# A minibinder against a DUF2622 domain-containing protein

## The starting interface

The starting design, a 69-residue minibinder, laid two helices against a DUF2622 domain-containing protein from the Parcubacteria group. All structures and changes in binding described here were computed, not measured.

Target: MKSYTVRIELQNSVLGDYEPLHAAMESAGFRKFIISDQGIKYKLPNGEYNISGNFDRATILSLSKNAVTTTNKNAEILVTESSGRTWANLKVIK

Starting design: SPRERRFEFWVAIFASVLREKMAREGIKSREEISRLVDDFVNSFAEVKGGLSEATIERMKRRLMEKLLQ

Folding the sequences together gives this model.
Amino acid sequence: MKSYTVRIELQNSVLGDYEPLHAAMESAGFRKFIISDQGIKYKLPNGEYNISGNFDRATILSLSKNAVTTTNKNAEILVTESSGRTWANLKVIK
Amino acid sequence: SPRERRFEFWVAIFASVLREKMAREGIKSREEISRLVDDFVNSFAEVKGGLSEATIERMKRRLMEKLLQ
């Protein structure tokens, strides 16, 4: 079980271009939230995604690249394998 | 149907992802590919949630077909 944070910045984006990206990333198993040890969901900043699973870093990058192609946009993609995450001021969701 | 098109679209994407992994790790035998597909689809099903056992098994079968050509 490994945790990944993926940062995606769409190039030449306008309002609404990130909605198709979110849909594609969710379809591939990524989430726009982190779950705390108490089971509380916190919304990640725009362009950031979470996935925890038995995947290697190269596979997570491959999945992310393929999700981005569905947007017809170029993007900068950074995959970080996390040993832990800490945050402040993220919104709680449902 | 739109649902069937989405399924096959994601199967094609996953096949591409797994071909890259096969190339990186030198995976070629049917047995190795079968384990790769099982591991990937089981991991995907766990992170995605809400997939029926029938859908999971169908995805594994379709991926094996694409990877063994």
């Amino acid at each position: 079980m490994k945790s990944y944070t993926v940062r995606i910045e769409l190039q030449n984006s306008v309002l609404g271009d990130y909605e198709p990206l979110h849909a594609a990333m969710e379809s591939a198993g990524f989430r726009k939230f982190i779950i705390s040890d108490q089971g509380i969901k916190y919304k990640l900043p725009n362009g950031e995604y979470n996935i925890s699973g038995n995947f290697d870093r190269a596979t997570i990058l491959s999945l992310s690249k393929n999700a981005v192609t569905t947007t017809n946009k170029n993007a900068e993609i950074l995959v970080t394998e996390s040993s832990g995450r800490t945050w402040a001021n993220l919104k709680v969701i449902k | 149907s739109p649902r069937e098109r989405r399924f096959e679209f994601w199967v094609a994407i996953f096949a591409s992802v797994l071909r890259e992994k096969m190339a990186r790790e030198g995976i070629k035998s049917r047995e190795e590919i079968s384990r790769l597909v099982d591991d990937f689809v089981n991991s995907f099903a766990e992170v995605k949630g809400g997939l029926s056992e029938a859908t999971i098994e169908r995805m594994k079968r379709r991926l094996m077909e694409k990877l063994l050509q």

Binder helix 1 ran along the target helix bearing S62, L63 and N66, bringing charged side chains near the target's loop residue D56. Helix 2 covered the target's A28, G29 and F55. Each variant carried swaps in the binder and was compared with its parent, the best design so far.

## The hydrophobic core and its rim

The swap F14->E replaced a helix 1 ring that rested on target L63. Predicted binding was far weaker. The binder could not be placed reliably, probably because a charge is costly to bury against leucine.

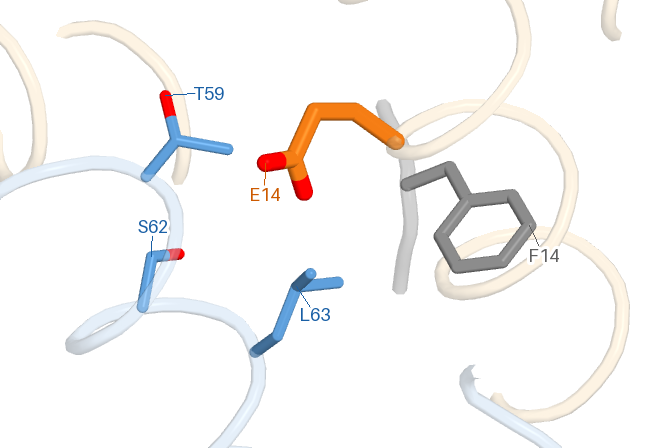
F14->E near target T59, S62 and L63, with the old side chain gray, the new one orange and target residues blue. Throughout, dashed lines are the polar contacts of just the one model drawn; the text goes by what most predictions agree on, which may be fewer bonds.

On helix 2, F40->V and F44->L shrank the rings that touched target F55 and T59, and A28, respectively. The predicted effect was strongly negative. No dependable binding mode emerged, suggesting lost packing, although the pair could not separate the two swaps.

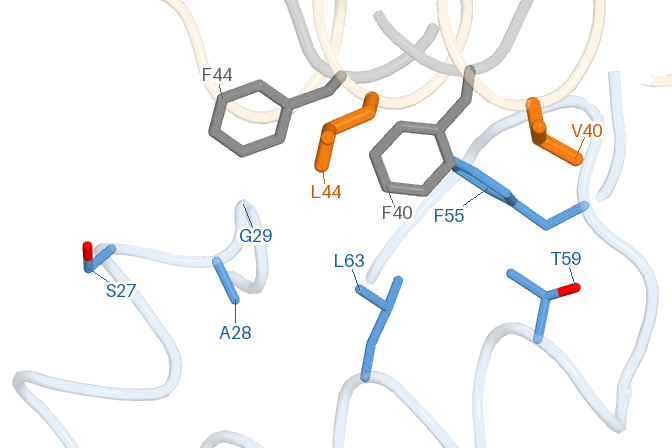
F40->V and F44->L beside target A28, F55 and T59.

R24->A trimmed a helix 1 arginine that formed a salt bridge with target D56 and leaned on A58. This was predicted to be damaging. Alanine made no lasting contact, presumably for lack of reach, and binder W10 lost its packing against target S27.

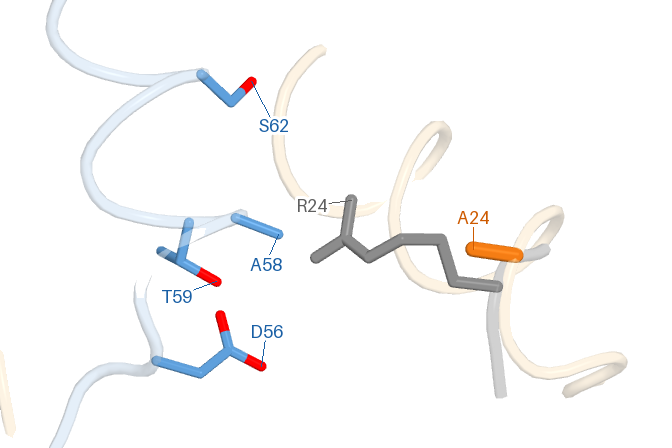
R24->A near target D56 and A58.

F40->Y added a hydroxyl to the ring lying against target F55 and T59. Predicted binding became much weaker. Tyrosine kept F55 but lost T59, suggesting that a polar tip fitted this site poorly.

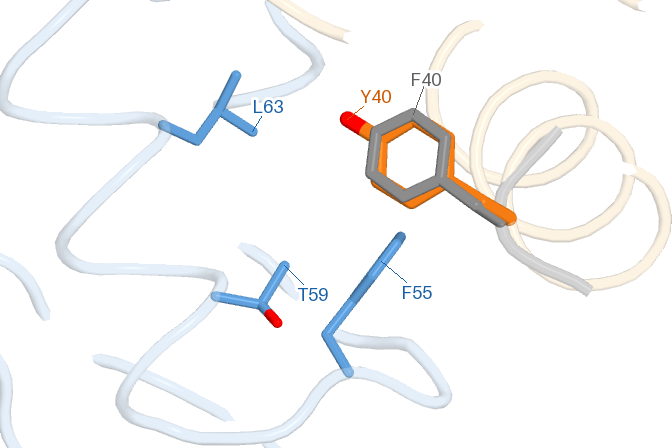
F40->Y beside target F55, T59 and L63.

F40->V, now alone, put a short branched side chain at the same F55 and T59 site. It was predicted to be severely damaging. The model found no convincing placement, so this swap sufficed to disrupt the interface without F44->L. The site seemed to need both bulk and a nonpolar tip.

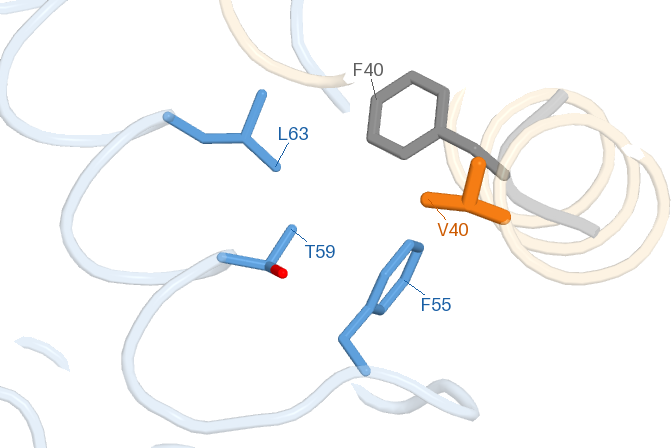
F40->V beside target F55, T59 and L63.

V17->W enlarged a helix 1 residue seated against target S62 and L63. The predicted effect was sharply negative. The binder's position became uncertain, plausibly because an indole could not fit between closely packed helices.

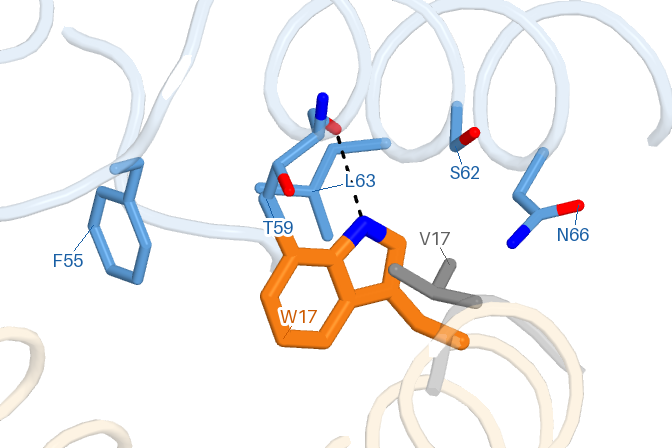
V17->W facing target S62, L63 and N66.

S43->A removed a hydroxyl from helix 2 where it met target F55. The swap was predicted to be advantageous, and this variant became the parent. Alanine touched N54 as well as F55; its methyl group probably suited the aromatic neighbour, and alanine also favors helices.

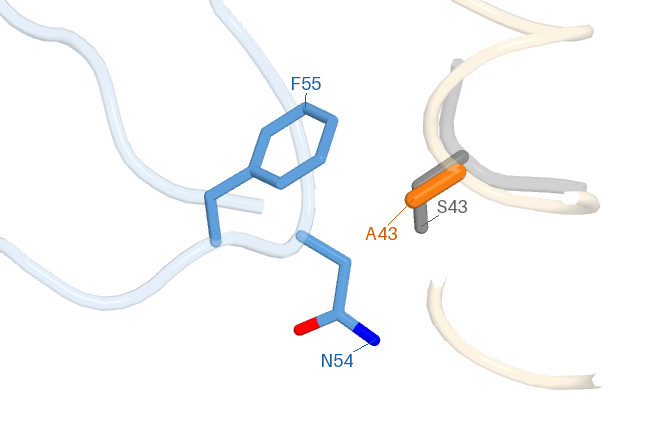
S43->A next to target N54 and F55.

## The flanks and ends of helix 1

R6->H changed a residue with no stable target contact, while the accompanying E25->R reversed a negative charge near target D56. Together they gave weaker predicted binding. H6 grazed target S27 and R25 formed a salt bridge with D56. These contacts did not explain the loss, and neither swap was tested alone.

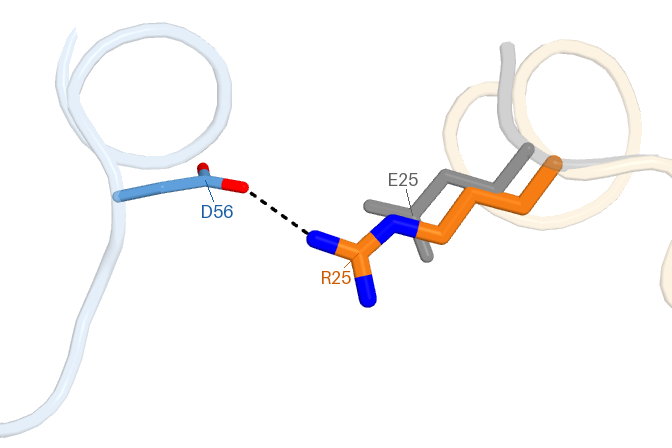
E25->R near target D56.

R24->W replaced an arginine that, in this parent, only leaned on target A58. It was predicted to be highly damaging. Tryptophan found no steady partner, and binder W10 lost contact with target A24. Taken with the alanine variant, this suggested that a long, positive side chain suited the neighbourhood of D56.

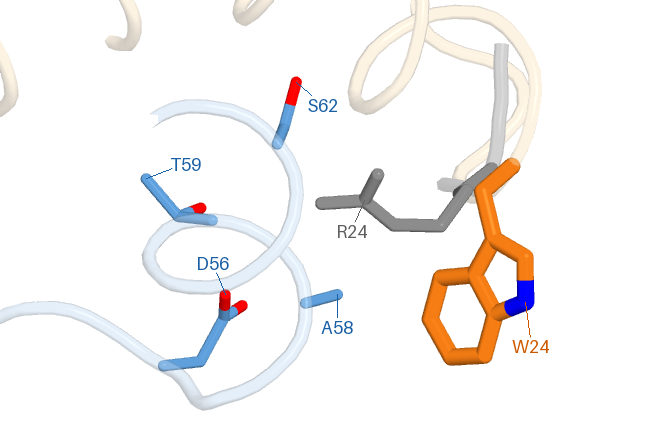
R24->W near target D56 and A58.

R6->E reversed the charge of the unengaged arginine early in helix 1. The predicted effect was positive, and the swap joined A43 in the parent. E6 hydrogen-bonded to target S27, and binder F9 gained packing against target A24 and S27. Binder W10 traded its packing on A24, S27 and A28 for a hydrogen bond to the S27 backbone. The glutamate may have anchored this end of the helix in a better position.

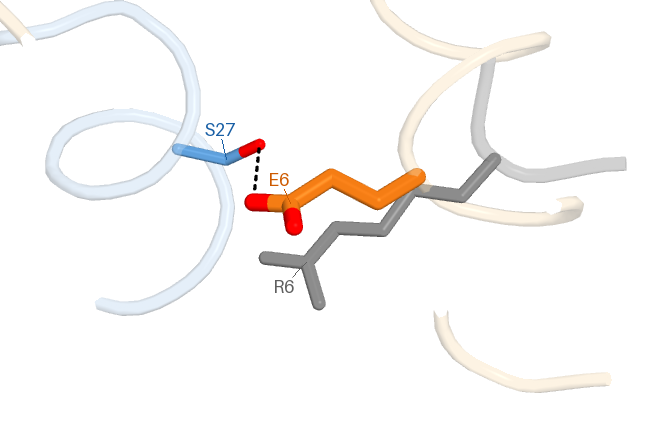
R6->E beside target S27.

E20->Q neutralized the glutamate that hydrogen-bonded to target S62. Predicted binding was far weaker. Glutamine kept that bond, but E6 lost S27 and F9 lost A24 and S27, while W10 repacked on S27 and A28 and binder K48 reached the S27 backbone. A charged acceptor may have held S62 more firmly, although the local contacts alone did not explain so large a loss.

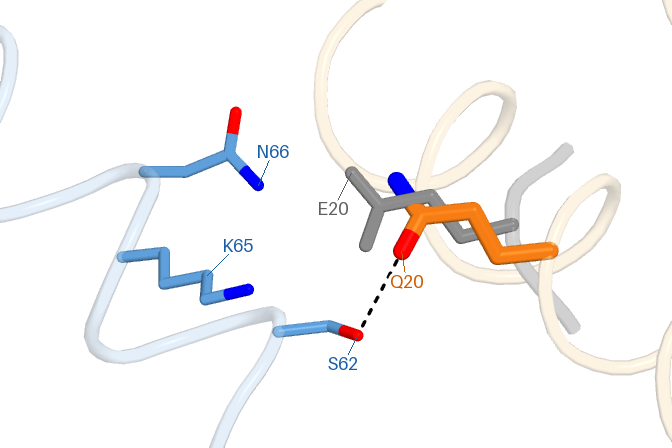
E20->Q facing target S62, K65 and N66.

E25->F exchanged the acid close to target D56 for an aromatic ring. The predicted effect was heavily negative. No reliable complex was obtained, leaving the cause unclear. Neither variant that removed this apparent repulsion had helped.

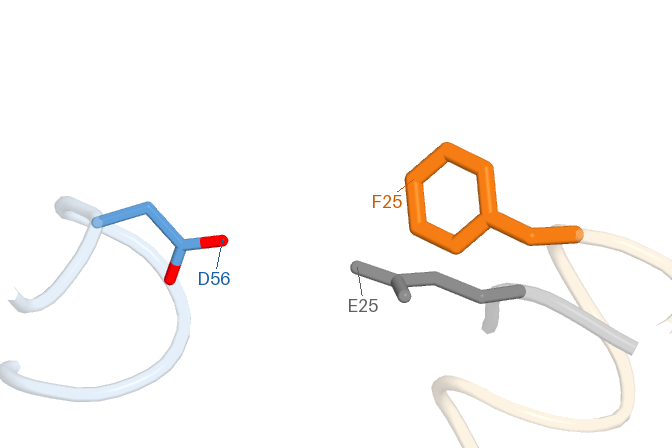
E25->F near target D56.

I13->M and S16->N altered two residues that met target N66, the first by packing and the second, in this parent, by a hydrogen bond. Predicted binding was stronger, and both were carried forward. M13 touched A67 as well as N66, N16 kept the hydrogen bond, and binder K48 gained one to the target's S27 backbone. Methionine's reach or asparagine's amide could have helped, but their contributions were not separated.

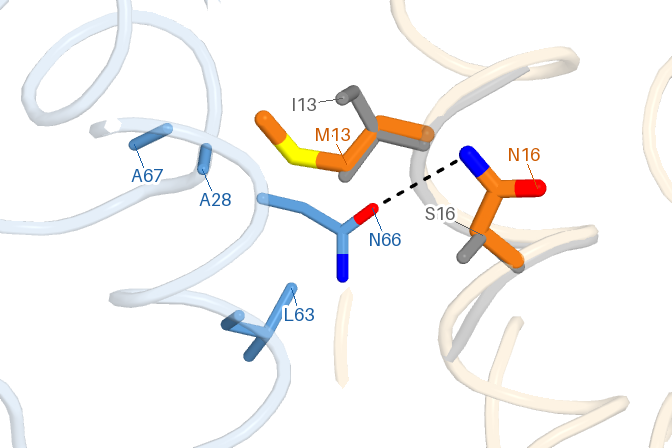
I13->M and S16->N beside target N66 and A67.

## Helix 2 and its neighbours

K48->M replaced a lysine that hydrogen-bonded to the backbone of target E26 and S27 but lay near the positive R31. The swap was predicted to be tolerated, with no clear change, and the parent was retained. Methionine only brushed S27, G29 and R31, so relief of repulsion may have offset the lost bonds.

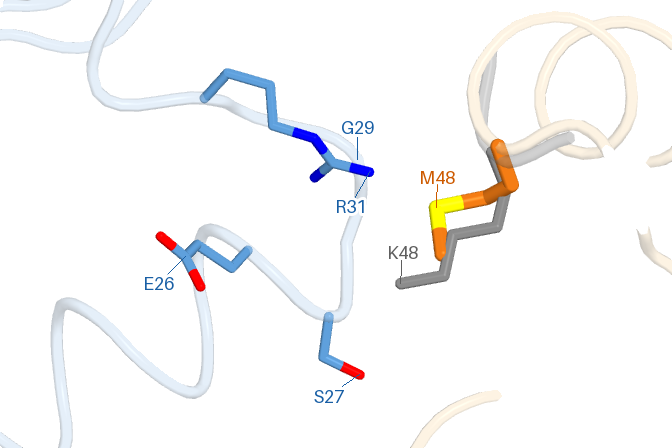
K48->M near target E26, S27, G29 and R31.

K21->R, at helix 1's salt bridge to target D56, was combined with F44->L, at the ring on target A28. The pair was predicted to be very damaging. R21 only skimmed D56 and T59, and L44 scarcely reached A28 and F55. E6 and F9 also lost their hold around S27, where W10 gained packing. Either the lost bridge or the smaller side chain could have been responsible.

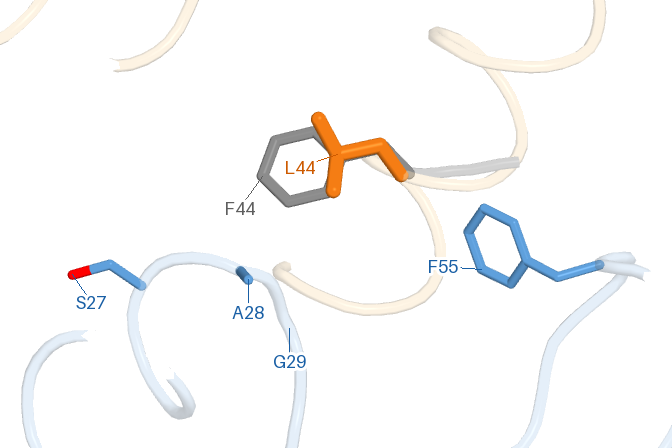
F44->L near target A28 and F55.

F44->M alone substituted a flexible chain for the ring on target A28. The predicted effect was negative. Methionine settled against F55 and L63 instead, binder M13 picked up A28, and the contacts of E6 with S27 and F9 with A24 disappeared. The rigid ring probably helped to set the binder's alignment.

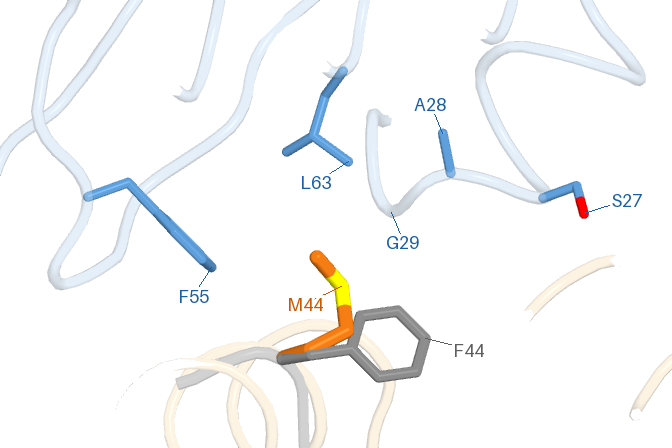
F44->M among target A28, F55 and L63.

E20->D shortened the acid bonded to target S62, while F44->N made the residue on target A28 polar. Predicted binding was much weaker. D20 still bonded to S62, and N44 bonded to the A28 backbone. Binder W10, F40 and K48 gained packing, but E6 and F9 again lost their contacts around S27. A hydrogen bond may have been a poor substitute for the ring, though the shorter acid could also have contributed.

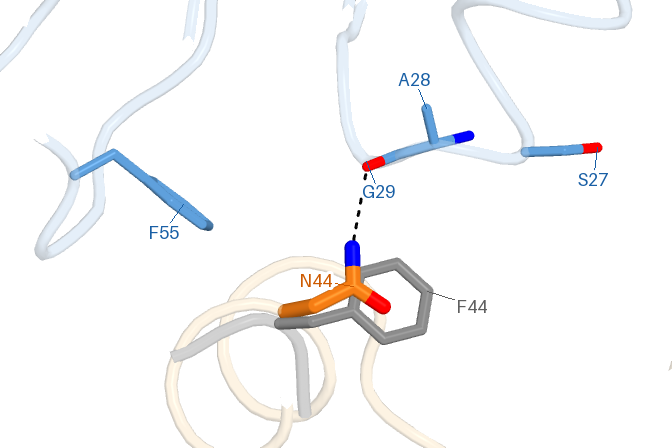
F44->N near target S27, A28 and G29.

## The interface as a whole

The best design combined R6->E, I13->M, S16->N and S43->A. Its predicted binding was far stronger than that of the starting design, and its interface was modelled with confidence.

Final design: SPREREFEFWVAMFANVLREKMAREGIKSREEISRLVDDFVNAFAEVKGGLSEATIERMKRRLMEKLLQ

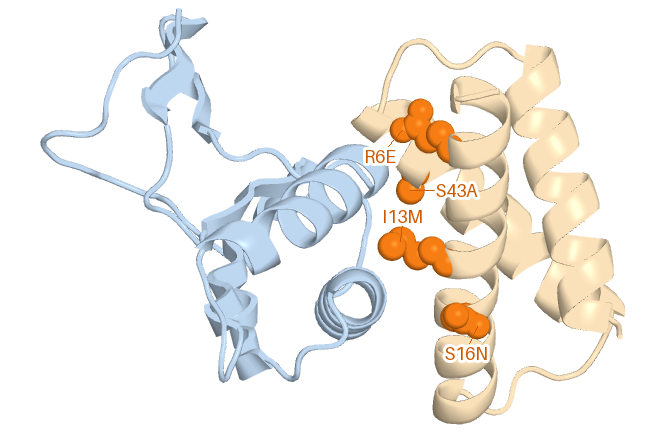
The final complex, with the target pale blue, the binder pale orange and side chains that differ from the start as orange spheres.

Against this target, the predictions favored a closely fitted nonpolar core: phenylalanine at binder positions 14, 40 and 44 against target L63, F55 and A28, a compact valine at 17, and alanine at 43. Around it they favored glutamates at 6 and 20 to bond with target S27 and S62, the M13 and N16 pair at target N66, and arginine at 24. Binder K21 kept its salt bridge to D56, though it was never changed alone, while position 48 accepted lysine or methionine.

The predictions disfavored an acid at 14, great bulk at 17, a hydroxyl or a smaller side chain at 40, loss of the ring at 44, and loss of charge at 20 or 24. They also gave no support for replacing binder E25 merely because it lay near a like charge.